# An antibody Fv against a FeoA-like domain

The surface covered by this antibody Fv ran from a proline- and leucine-bearing loop, across two strands, to arginine-rich helical patches on either side. It belonged to a ferrous iron transporter FeoA-like domain-containing protein from the Terrabacteria group. All complexes were modelled and all binding outcomes predicted from them, with nothing measured.

Target sequence: MTLDELPRSGRAMVTGLDASGAARRRLMDLGVLPGVEVTAEGTSPLGDPTAYRVRDTVIALRRVQARGIHVVLWGER

Starting design: VH: EVQLVQSGAEVKKPGESLKISCKASGYTSDEAYYGWVRQMPGKGLEWMGIINPGDSRIRYSPSFQGQVTISADKSISTAYLQWSSLKASDTAMYYCARDSAEYLAFAYWGQGTLVTVSS VL: DIQMTQSPSSLSASVGDRVTITCQASQDVGFYLNWYQQKPGKAPKLLIYDADNLETGVPSRFSGSGSGTDFTLTISSLQPEDIATYYCQQMNGFLPGTFGQGTKVEIK

Folding the sequences together gives this model.
């Protein structure tokens, strides 16, 4: 599944990134790496972006960005 | 190519209503927002609010909440900014803008609509 | 409400000079900070999004940096066509967006 499909308060583990180049590097610098836990913290009142917790950092990702982040539900492998 | 074409300049009197428009072309994503930005004569840019045209969810600046109405008609790719009762202090240039849906920044801008409110 | 304070309010520099404009947020905005250029009589133009990403078609002499509350727009070698007013803007979709008051750049 992709990260944009994770419901509020949902927990997942990152399995891959579709992004390349600078976009990929930024995500990786923010801690979005294979094997890392990500939690959906809440969606903007506008319906997009969604805030995700990655380790000690909260990042806002637009739905288009989150579609490029592959995940499995936490505890499912 | 994305283009935003705004309705023409308006000369109004205090107390009159007004609805100005912003028509988008070359852009088909309903994940992109419309924004409205005011610029008073000789002054800076003021973020008024944004609308998600897909579901009409709106976020207003606190300074503009209750002062204007933002709306959109997705079927004709058009956003609107509207006053029920204009004041002389509403005299300004009004820009519409859109993001790219990939990041929240106004990547595309209309030419502006000059609204003049005088007795 | 987040306030964005730009410094300086205006500056005058020579062609070829390095120009630095700063923007300070009243609270932490992460990297969700954009820069715009507005030439007289024209609509604003996006230069930089998300602190340091150069928008397509913007000359490479423009760059952005910073995170949290302190951000910088740099023009590495000022050109005559760079005469404009520059605005920062915070916008992350969770808080109402806010522009800075602007920085007017002129050529000596």
């Amino acid at each position: 599944m992709t990260l944009d499909e994770l419901p509020r308060s949902g927990r997942a583990m990152v399995t891959g990134l579709d992004a390349s180049g600078a976009a990929r590097r930024r995500l990786m610098d923010l801690g979005v790496l294979p094997g890392v836990e990500v939690t959906a913290e809440g969606t903007s009142p506008l319906g997009d972006p969604t805030a995700y917790r990655v380790r000690d950092t909260v990042i806002a990702l637009r739905r288009v960005q989150a579609r490029g982040i592959h995940v499995v539900l936490w505890g499912e492998r | 190519e994305v283009q935003l074409v705004q309705s023409g300049a308006e000369v109004k009197k205090p107390g009159e209503s007004l609805k100005i428009s912003c028509k988008a072309s070359g852009y088909t994503s309903d994940e992109a927002y419309y924004g409205w930005v005011r610029q008073m004569p000789g002054k800076g840019l003021e973020w008024m609010g944004i609308i998600n045209p897909g579901d009409s969810r709106i976020r207003y600046s606190p300074s503009f909440q209750g002062q204007v109405t933002i709306s959109a008609d997705k079927s004709i790719s058009t956003a609107y900014l509207q006053w029920s009762s204009l004041k002389a202090s509403d005299t300004a240039m009004y820009y519409c803008a859109r993001d790219s849906a990939e990041y929240l920044a106004f990547a595309y801008w209309g030419q502006g609509t000059l609204v003049t409110v005088s007795s | 409400d987040i306030q964005m304070t730009q410094s300086p309010s205006s500056l005058s520099a020579s062609v070829g000079d390095r120009v630095t404009i700063t923007c300070q947020a009243s609270q932490d905005v992460g990297f969700y900070l954009n820069w715009y250029q507005q030439k007289p009589g024209k609509a604003p133009k996006l230069l930089i999004y998300d602190a340091d990403n150069l928008e397509t078609g913007v000359p490479s002499r423009f760059s952005g940096s910073g995170s949290g509350t302190d951000f910088t727009l740099t023009i590495s070698s000022l050109q005559p066509e760079d005469i404009a007013t520059y605005y920062c803007q915070q916008m992350n979709g969770f808080l109402p967006g806010t522009f800075g008051q602007g920085t007017k750049v002129e050529i000596k």

H: and L: mark the binder's heavy and light chains, numbered sequentially rather than by an antibody scheme; unprefixed residues are the target's. Initially, the heavy chain surrounded Leu46 and formed salt bridges with Arg62, Arg63 and Arg67. The light chain covered Ala60, the stretch from Thr43 to Ala51, and Arg26.

## Trial 1: H:arginine 57 to tyrosine, L:aspartate 52 to leucine

This pair ranked far below the starting design. H:Arg57 had packed against Leu46 and Gly47, and L:Asp52 had formed a salt bridge with Arg26, which leucine cannot do. The variant had no reliable docking position, and either substitution could have been responsible.

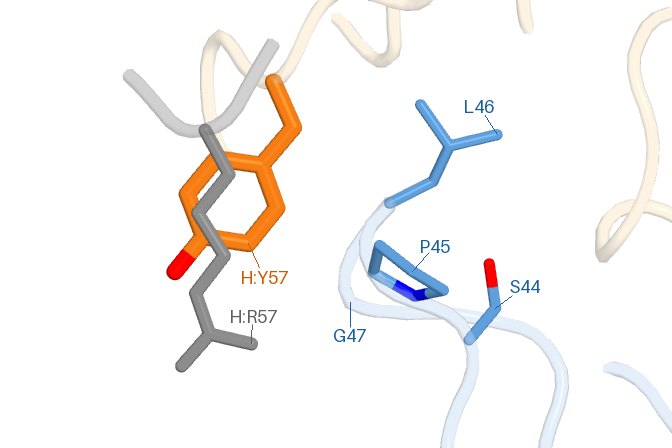
H:arginine 57 to tyrosine beside Leu46 and Gly47, with the old side chain gray, the new one orange and target residues blue. These views use one predicted model apiece and draw its polar contacts as dashes; the text goes by what most predictions agree on, which may be fewer bonds.

## Trial 2: L:phenylalanine 94 to valine

The predicted effect was strongly negative. The ring had lain across Thr43, Ser44, Pro49, Thr50, Ala51 and Ala60, and with valine the complex could not be placed with confidence. A short, branched side chain probably could not span that patch.

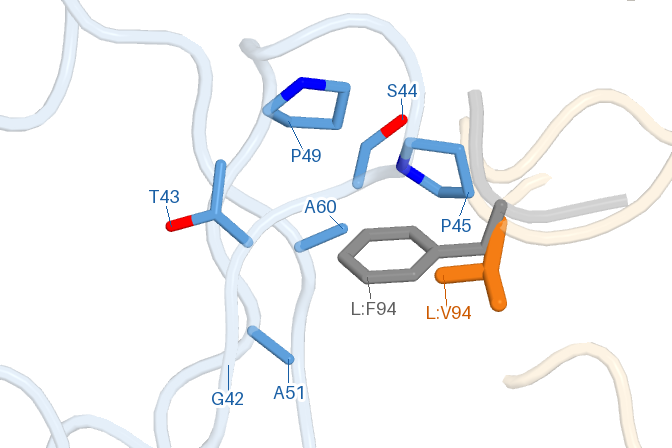
L:phenylalanine 94 to valine near Ser44, Pro49 and Ala51.

## Trial 3: H:glutamate 31 to aspartate, H:alanine 101 to valine, L:phenylalanine 94 to tyrosine

Together these ranked lower. H:Asp31 kept a backbone hydrogen bond to Arg62 but lost the salt bridges to Arg63 and Arg67, perhaps for lack of reach. L:Tyr94 retained only Pro49, Ala51 and Ala60. H:Val101 added packing against Arg62 and Val64, while the Arg26 salt bridge passed from L:Asp52 to L:Asp50.

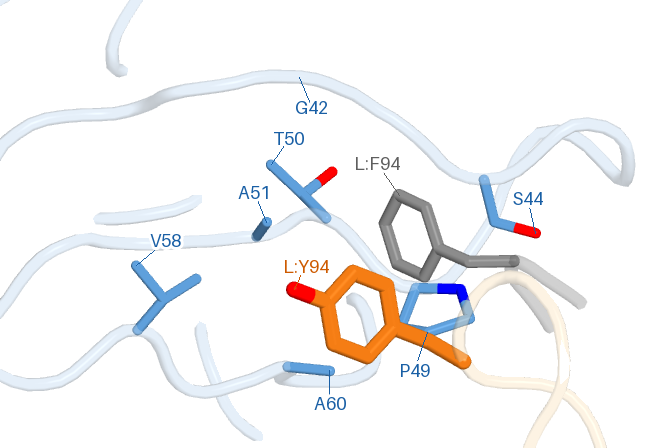
L:phenylalanine 94 to tyrosine near Pro49, Ala51 and Ala60.

## Trial 4: L:tyrosine 32 to histidine, L:asparagine 53 to histidine, L:phenylalanine 94 to valine

These substitutions were predicted to weaken binding. L:Tyr32 had packed on Ala60 and hydrogen-bonded to its backbone, whereas L:Asn53 had only grazed Arg26. No dependable arrangement emerged. Since L:Val94 had already been costly alone, little could be learned about the histidines.

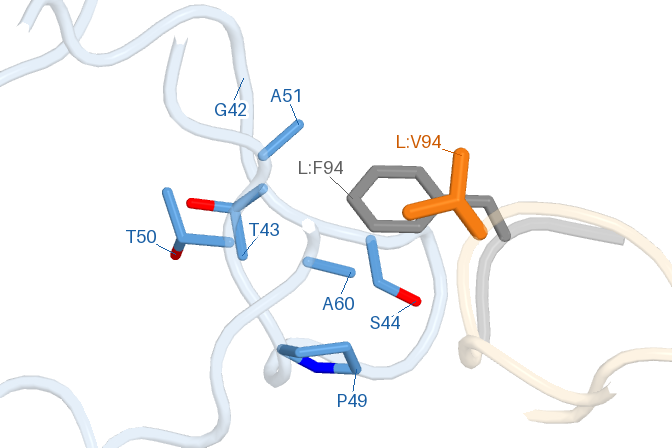
L:phenylalanine 94 to valine facing Thr43, Pro49 and Ala60.

## Trial 5: H:tyrosine 33 to leucine, H:asparagine 52 to tyrosine

The variant ranked much lower. H:Tyr33 had packed against Leu46 and Asp48, and the two original side chains had hydrogen-bonded to this loop's backbone. Removing one ring and introducing another may have spoiled the fit, though the model was too uncertain to show how.

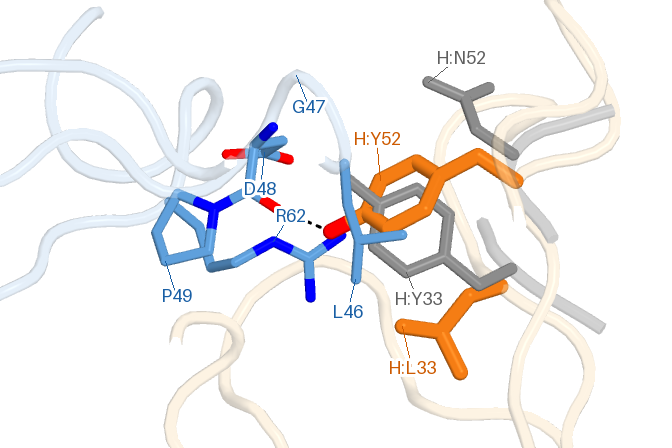
H:tyrosine 33 to leucine and H:asparagine 52 to tyrosine around Leu46 and Asp48.

## Trial 6: H:arginine 57 to leucine, H:leucine 104 to tyrosine, L:tyrosine 32 to methionine

Here the predicted effect was sharply negative. The original residues had rested on Leu46 and Gly47, on Pro49 and Arg62, and on Ala60, respectively. With all these sites altered and the binding mode unresolved, no single cause stood out.

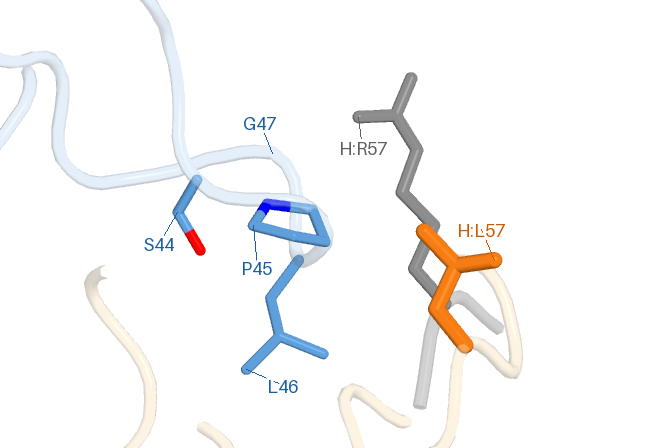
H:arginine 57 to leucine next to Leu46 and Gly47.

## Trial 7: H:aspartate 55 to glutamate, H:arginine 57 to lysine

The pair ranked higher and became the running best. H:Asp55 had merely brushed Leu46, but glutamate, one methylene longer, formed a salt bridge with Arg63. H:Lys57 stayed against Leu46 while giving up Gly47. The new charge pair was a plausible explanation, although neither substitution was tested alone.

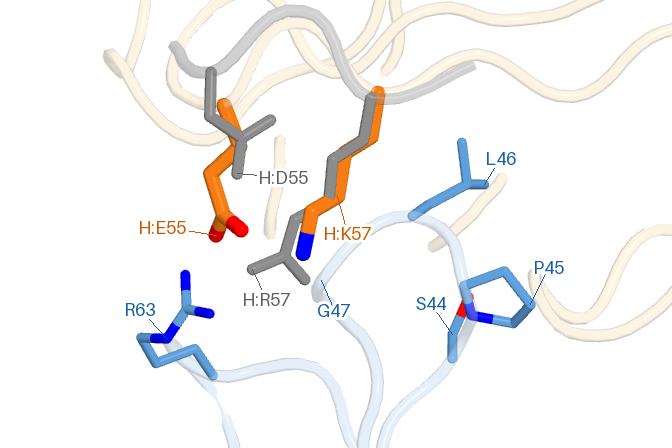
H:aspartate 55 to glutamate and H:arginine 57 to lysine with Arg63 and Leu46.

## Trial 8: H:glutamate 55 to isoleucine, H:lysine 57 to leucine

Binding was predicted to weaken greatly against the running best. Isoleucine could not maintain the Arg63 salt bridge, and leucine replaced the long, flexible chain lying on Leu46. The docking became uncertain, suggesting that this edge preferred charged residues.

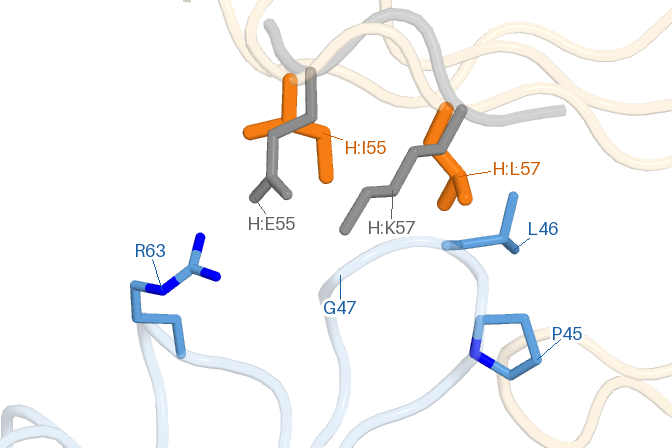
H:glutamate 55 to isoleucine and H:lysine 57 to leucine near Arg63 and Leu46, laid onto the earlier design's pose.

## Trial 9: L:tyrosine 32 to phenylalanine

This substitution ranked lower. The ring still packed against Ala60, but the hydrogen bond to its backbone disappeared. Because only a hydroxyl had been removed, that bond appeared to be worth keeping.

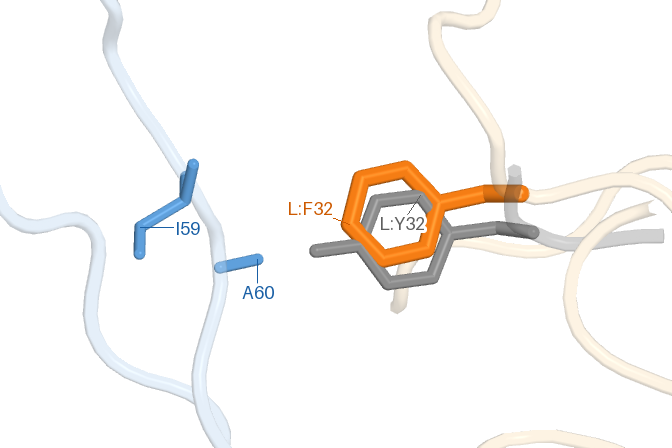
L:tyrosine 32 to phenylalanine beside Ile59 and Ala60.

## Trial 10: H:alanine 101 to tryptophan, L:phenylalanine 94 to asparagine

The combination ranked far lower, with no convincing complex. Asparagine put a small polar group where the ring had covered Pro49 and its neighbours. Tryptophan may also have crowded Arg62 and Val64, which alanine had scarcely reached.

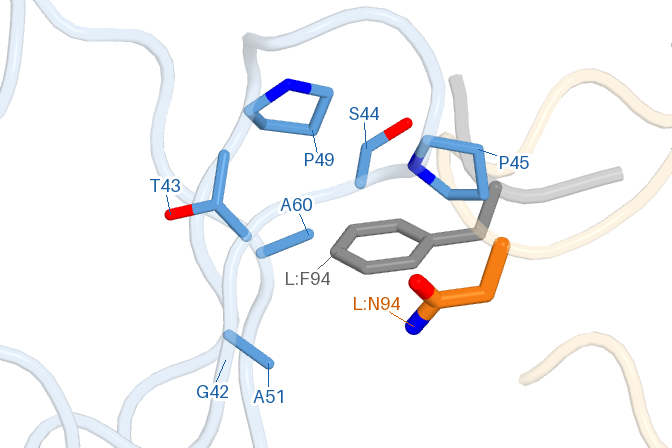
L:phenylalanine 94 to asparagine near Ser44, Pro49 and Ala51.

## Trial 11: H:glutamate 31 to proline, H:tyrosine 33 to aspartate, H:arginine 59 to phenylalanine

The predicted effect was negative. H:Pro31 made no lasting contact, forfeiting the links to Arg62, Arg63 and Arg67. H:Asp33 exchanged the ring's hold on Leu46 and Asp48 for a salt bridge with Arg62, and H:Phe59 still packed on Leu46. The added bridge apparently did not cover the losses.

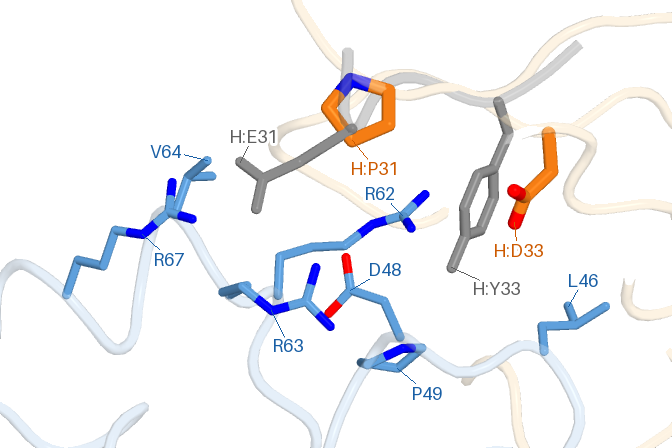
H:glutamate 31 to proline and H:tyrosine 33 to aspartate near Asp48, Arg62 and Arg63.

## Trial 12: H:isoleucine 58 to threonine, H:tyrosine 103 to phenylalanine, L:phenylalanine 31 to tyrosine

These were predicted to strengthen binding, and all were carried into the running best. L:Tyr31 packed on Arg26 and Leu30 as before, and H:Thr58 remained marginal to Leu46. A backbone hydrogen bond to Arg62 moved from H:Tyr103 to H:Ala101. Such small shifts did not explain the gain.

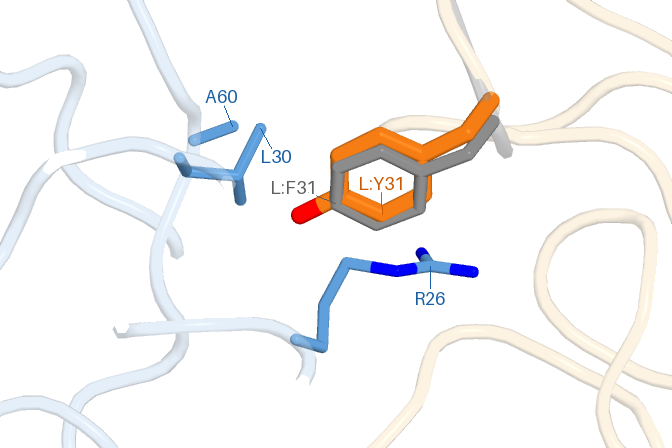
L:phenylalanine 31 to tyrosine against Arg26 and Leu30.

## Trial 13: H:asparagine 52 to glutamine, H:glutamate 55 to glycine, H:aspartate 99 to asparagine

This set ranked far lower. H:Gln52 preserved the hydrogen bond to the Leu46 backbone, but the salt bridges from H:Glu55 to Arg63 and H:Asp99 to Arg62 vanished. H:Tyr33 also lost packing on Asp48 and Arg62. New backbone hydrogen bonds to Arg62 seemed a poor exchange for the charge pairs.

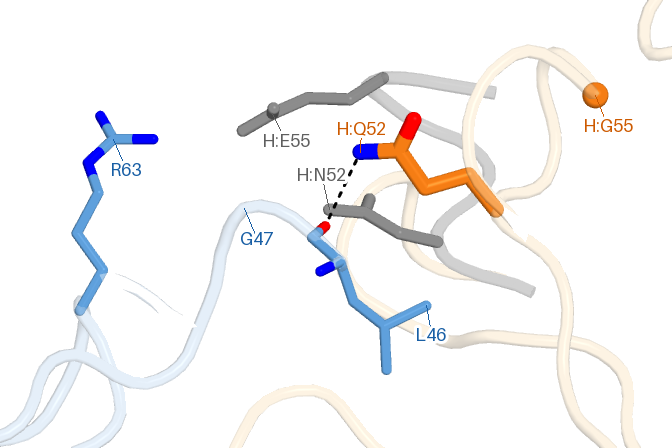
H:asparagine 52 to glutamine and H:glutamate 55 to glycine near Leu46 and Arg63.

## Trial 14: H:tyrosine 33 to phenylalanine

The predicted effect was positive, making this the running best. The ring kept its packing on Leu46, Asp48 and Arg62, although its hydrogen bond to the Asp48 backbone went, as did that between H:Ala101 and Arg62. The contacts left the gain unexplained; perhaps burying the hydroxyl had cost more than its bond returned.

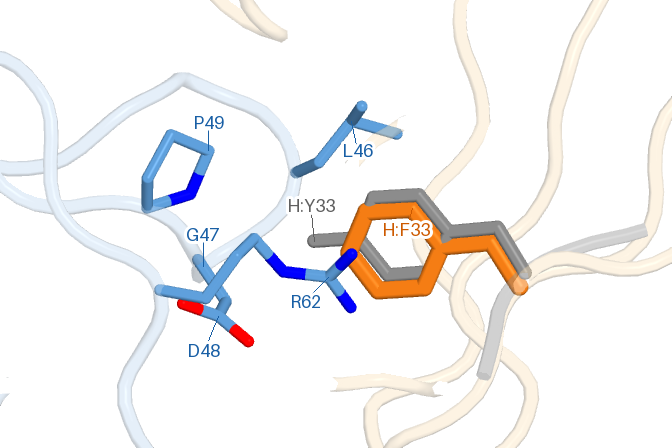
H:tyrosine 33 to phenylalanine among Leu46, Asp48 and Arg62.

## Trial 15: H:glutamate 31 to tryptophan, L:asparagine 53 to phenylalanine, L:glycine 93 to tryptophan

The variant fell far down the ranking. H:Trp31 packed on Arg63, Val64 and Arg67 in place of the salt bridges. L:Phe53 reached Ala22, Ala23 and Arg26, and L:Trp93 added Pro49 and Ala60. The extra packing may have been outweighed by lost charge pairing or by strain.

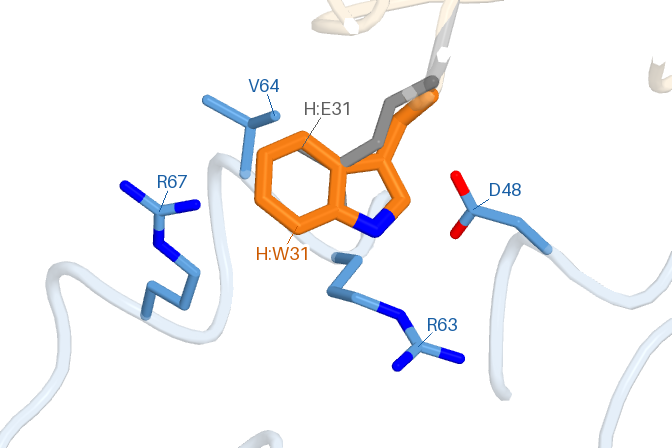
H:glutamate 31 to tryptophan beside Arg63, Val64 and Arg67.

## Trial 16: H:isoleucine 50 to serine, H:arginine 59 to leucine, H:phenylalanine 103 to aspartate

The ranking was essentially unchanged, so the running best stayed. H:Ser50 still met Leu46, and H:Leu59 still met Pro45 and Leu46. H:Asp103 traded packing on Gln65 for a backbone hydrogen bond to Arg62. These positions seemed tolerant, unless opposing effects cancelled.

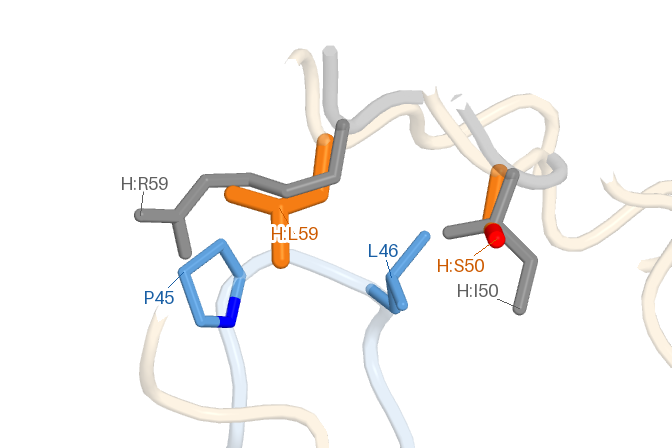
H:isoleucine 50 to serine and H:arginine 59 to leucine beside Pro45 and Leu46.

## The final design and what the target favored

The best design overall came from trial 14. It carried H:Phe33, H:Glu55, H:Lys57, H:Thr58, H:Phe103 and L:Tyr31, ranked far above the start, and had a confidently modelled interface.

Final design: VH: EVQLVQSGAEVKKPGESLKISCKASGYTSDEAFYGWVRQMPGKGLEWMGIINPGESKTRYSPSFQGQVTISADKSISTAYLQWSSLKASDTAMYYCARDSAEFLAFAYWGQGTLVTVSS VL: DIQMTQSPSSLSASVGDRVTITCQASQDVGYYLNWYQQKPGKAPKLLIYDADNLETGVPSRFSGSGSGTDFTLTISSLQPEDIATYYCQQMNGFLPGTFGQGTKVEIK

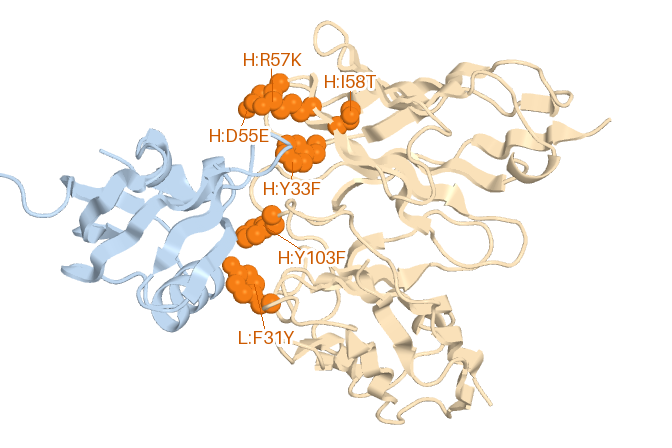
The final complex, with the target pale blue, the binder pale orange and side chains differing from the start as orange spheres.

The predictions favored acidic partners for the target's arginines: H:Glu31 for Arg63 and Arg67, H:Glu55 for Arg63, H:Asp99 for Arg62 and L:Asp52 for Arg26. Every variant that removed one ranked lower, though always alongside other substitutions. Around Leu46, they favored lysine at H:57 and an amide at H:52 to bond with the backbone, while H:50 and H:59 looked more forgiving.

The clearest preferences concerned the rings: phenylalanine at L:94 over the Pro49 patch, phenylalanine at H:33 against Leu46, Asp48 and Arg62, and tyrosine at L:32, whose hydroxyl appeared useful at Ala60. The predictions argued against shrinking these rings, putting hydrophobic residues at H:55 and H:57, or trading salt bridges for aromatic bulk.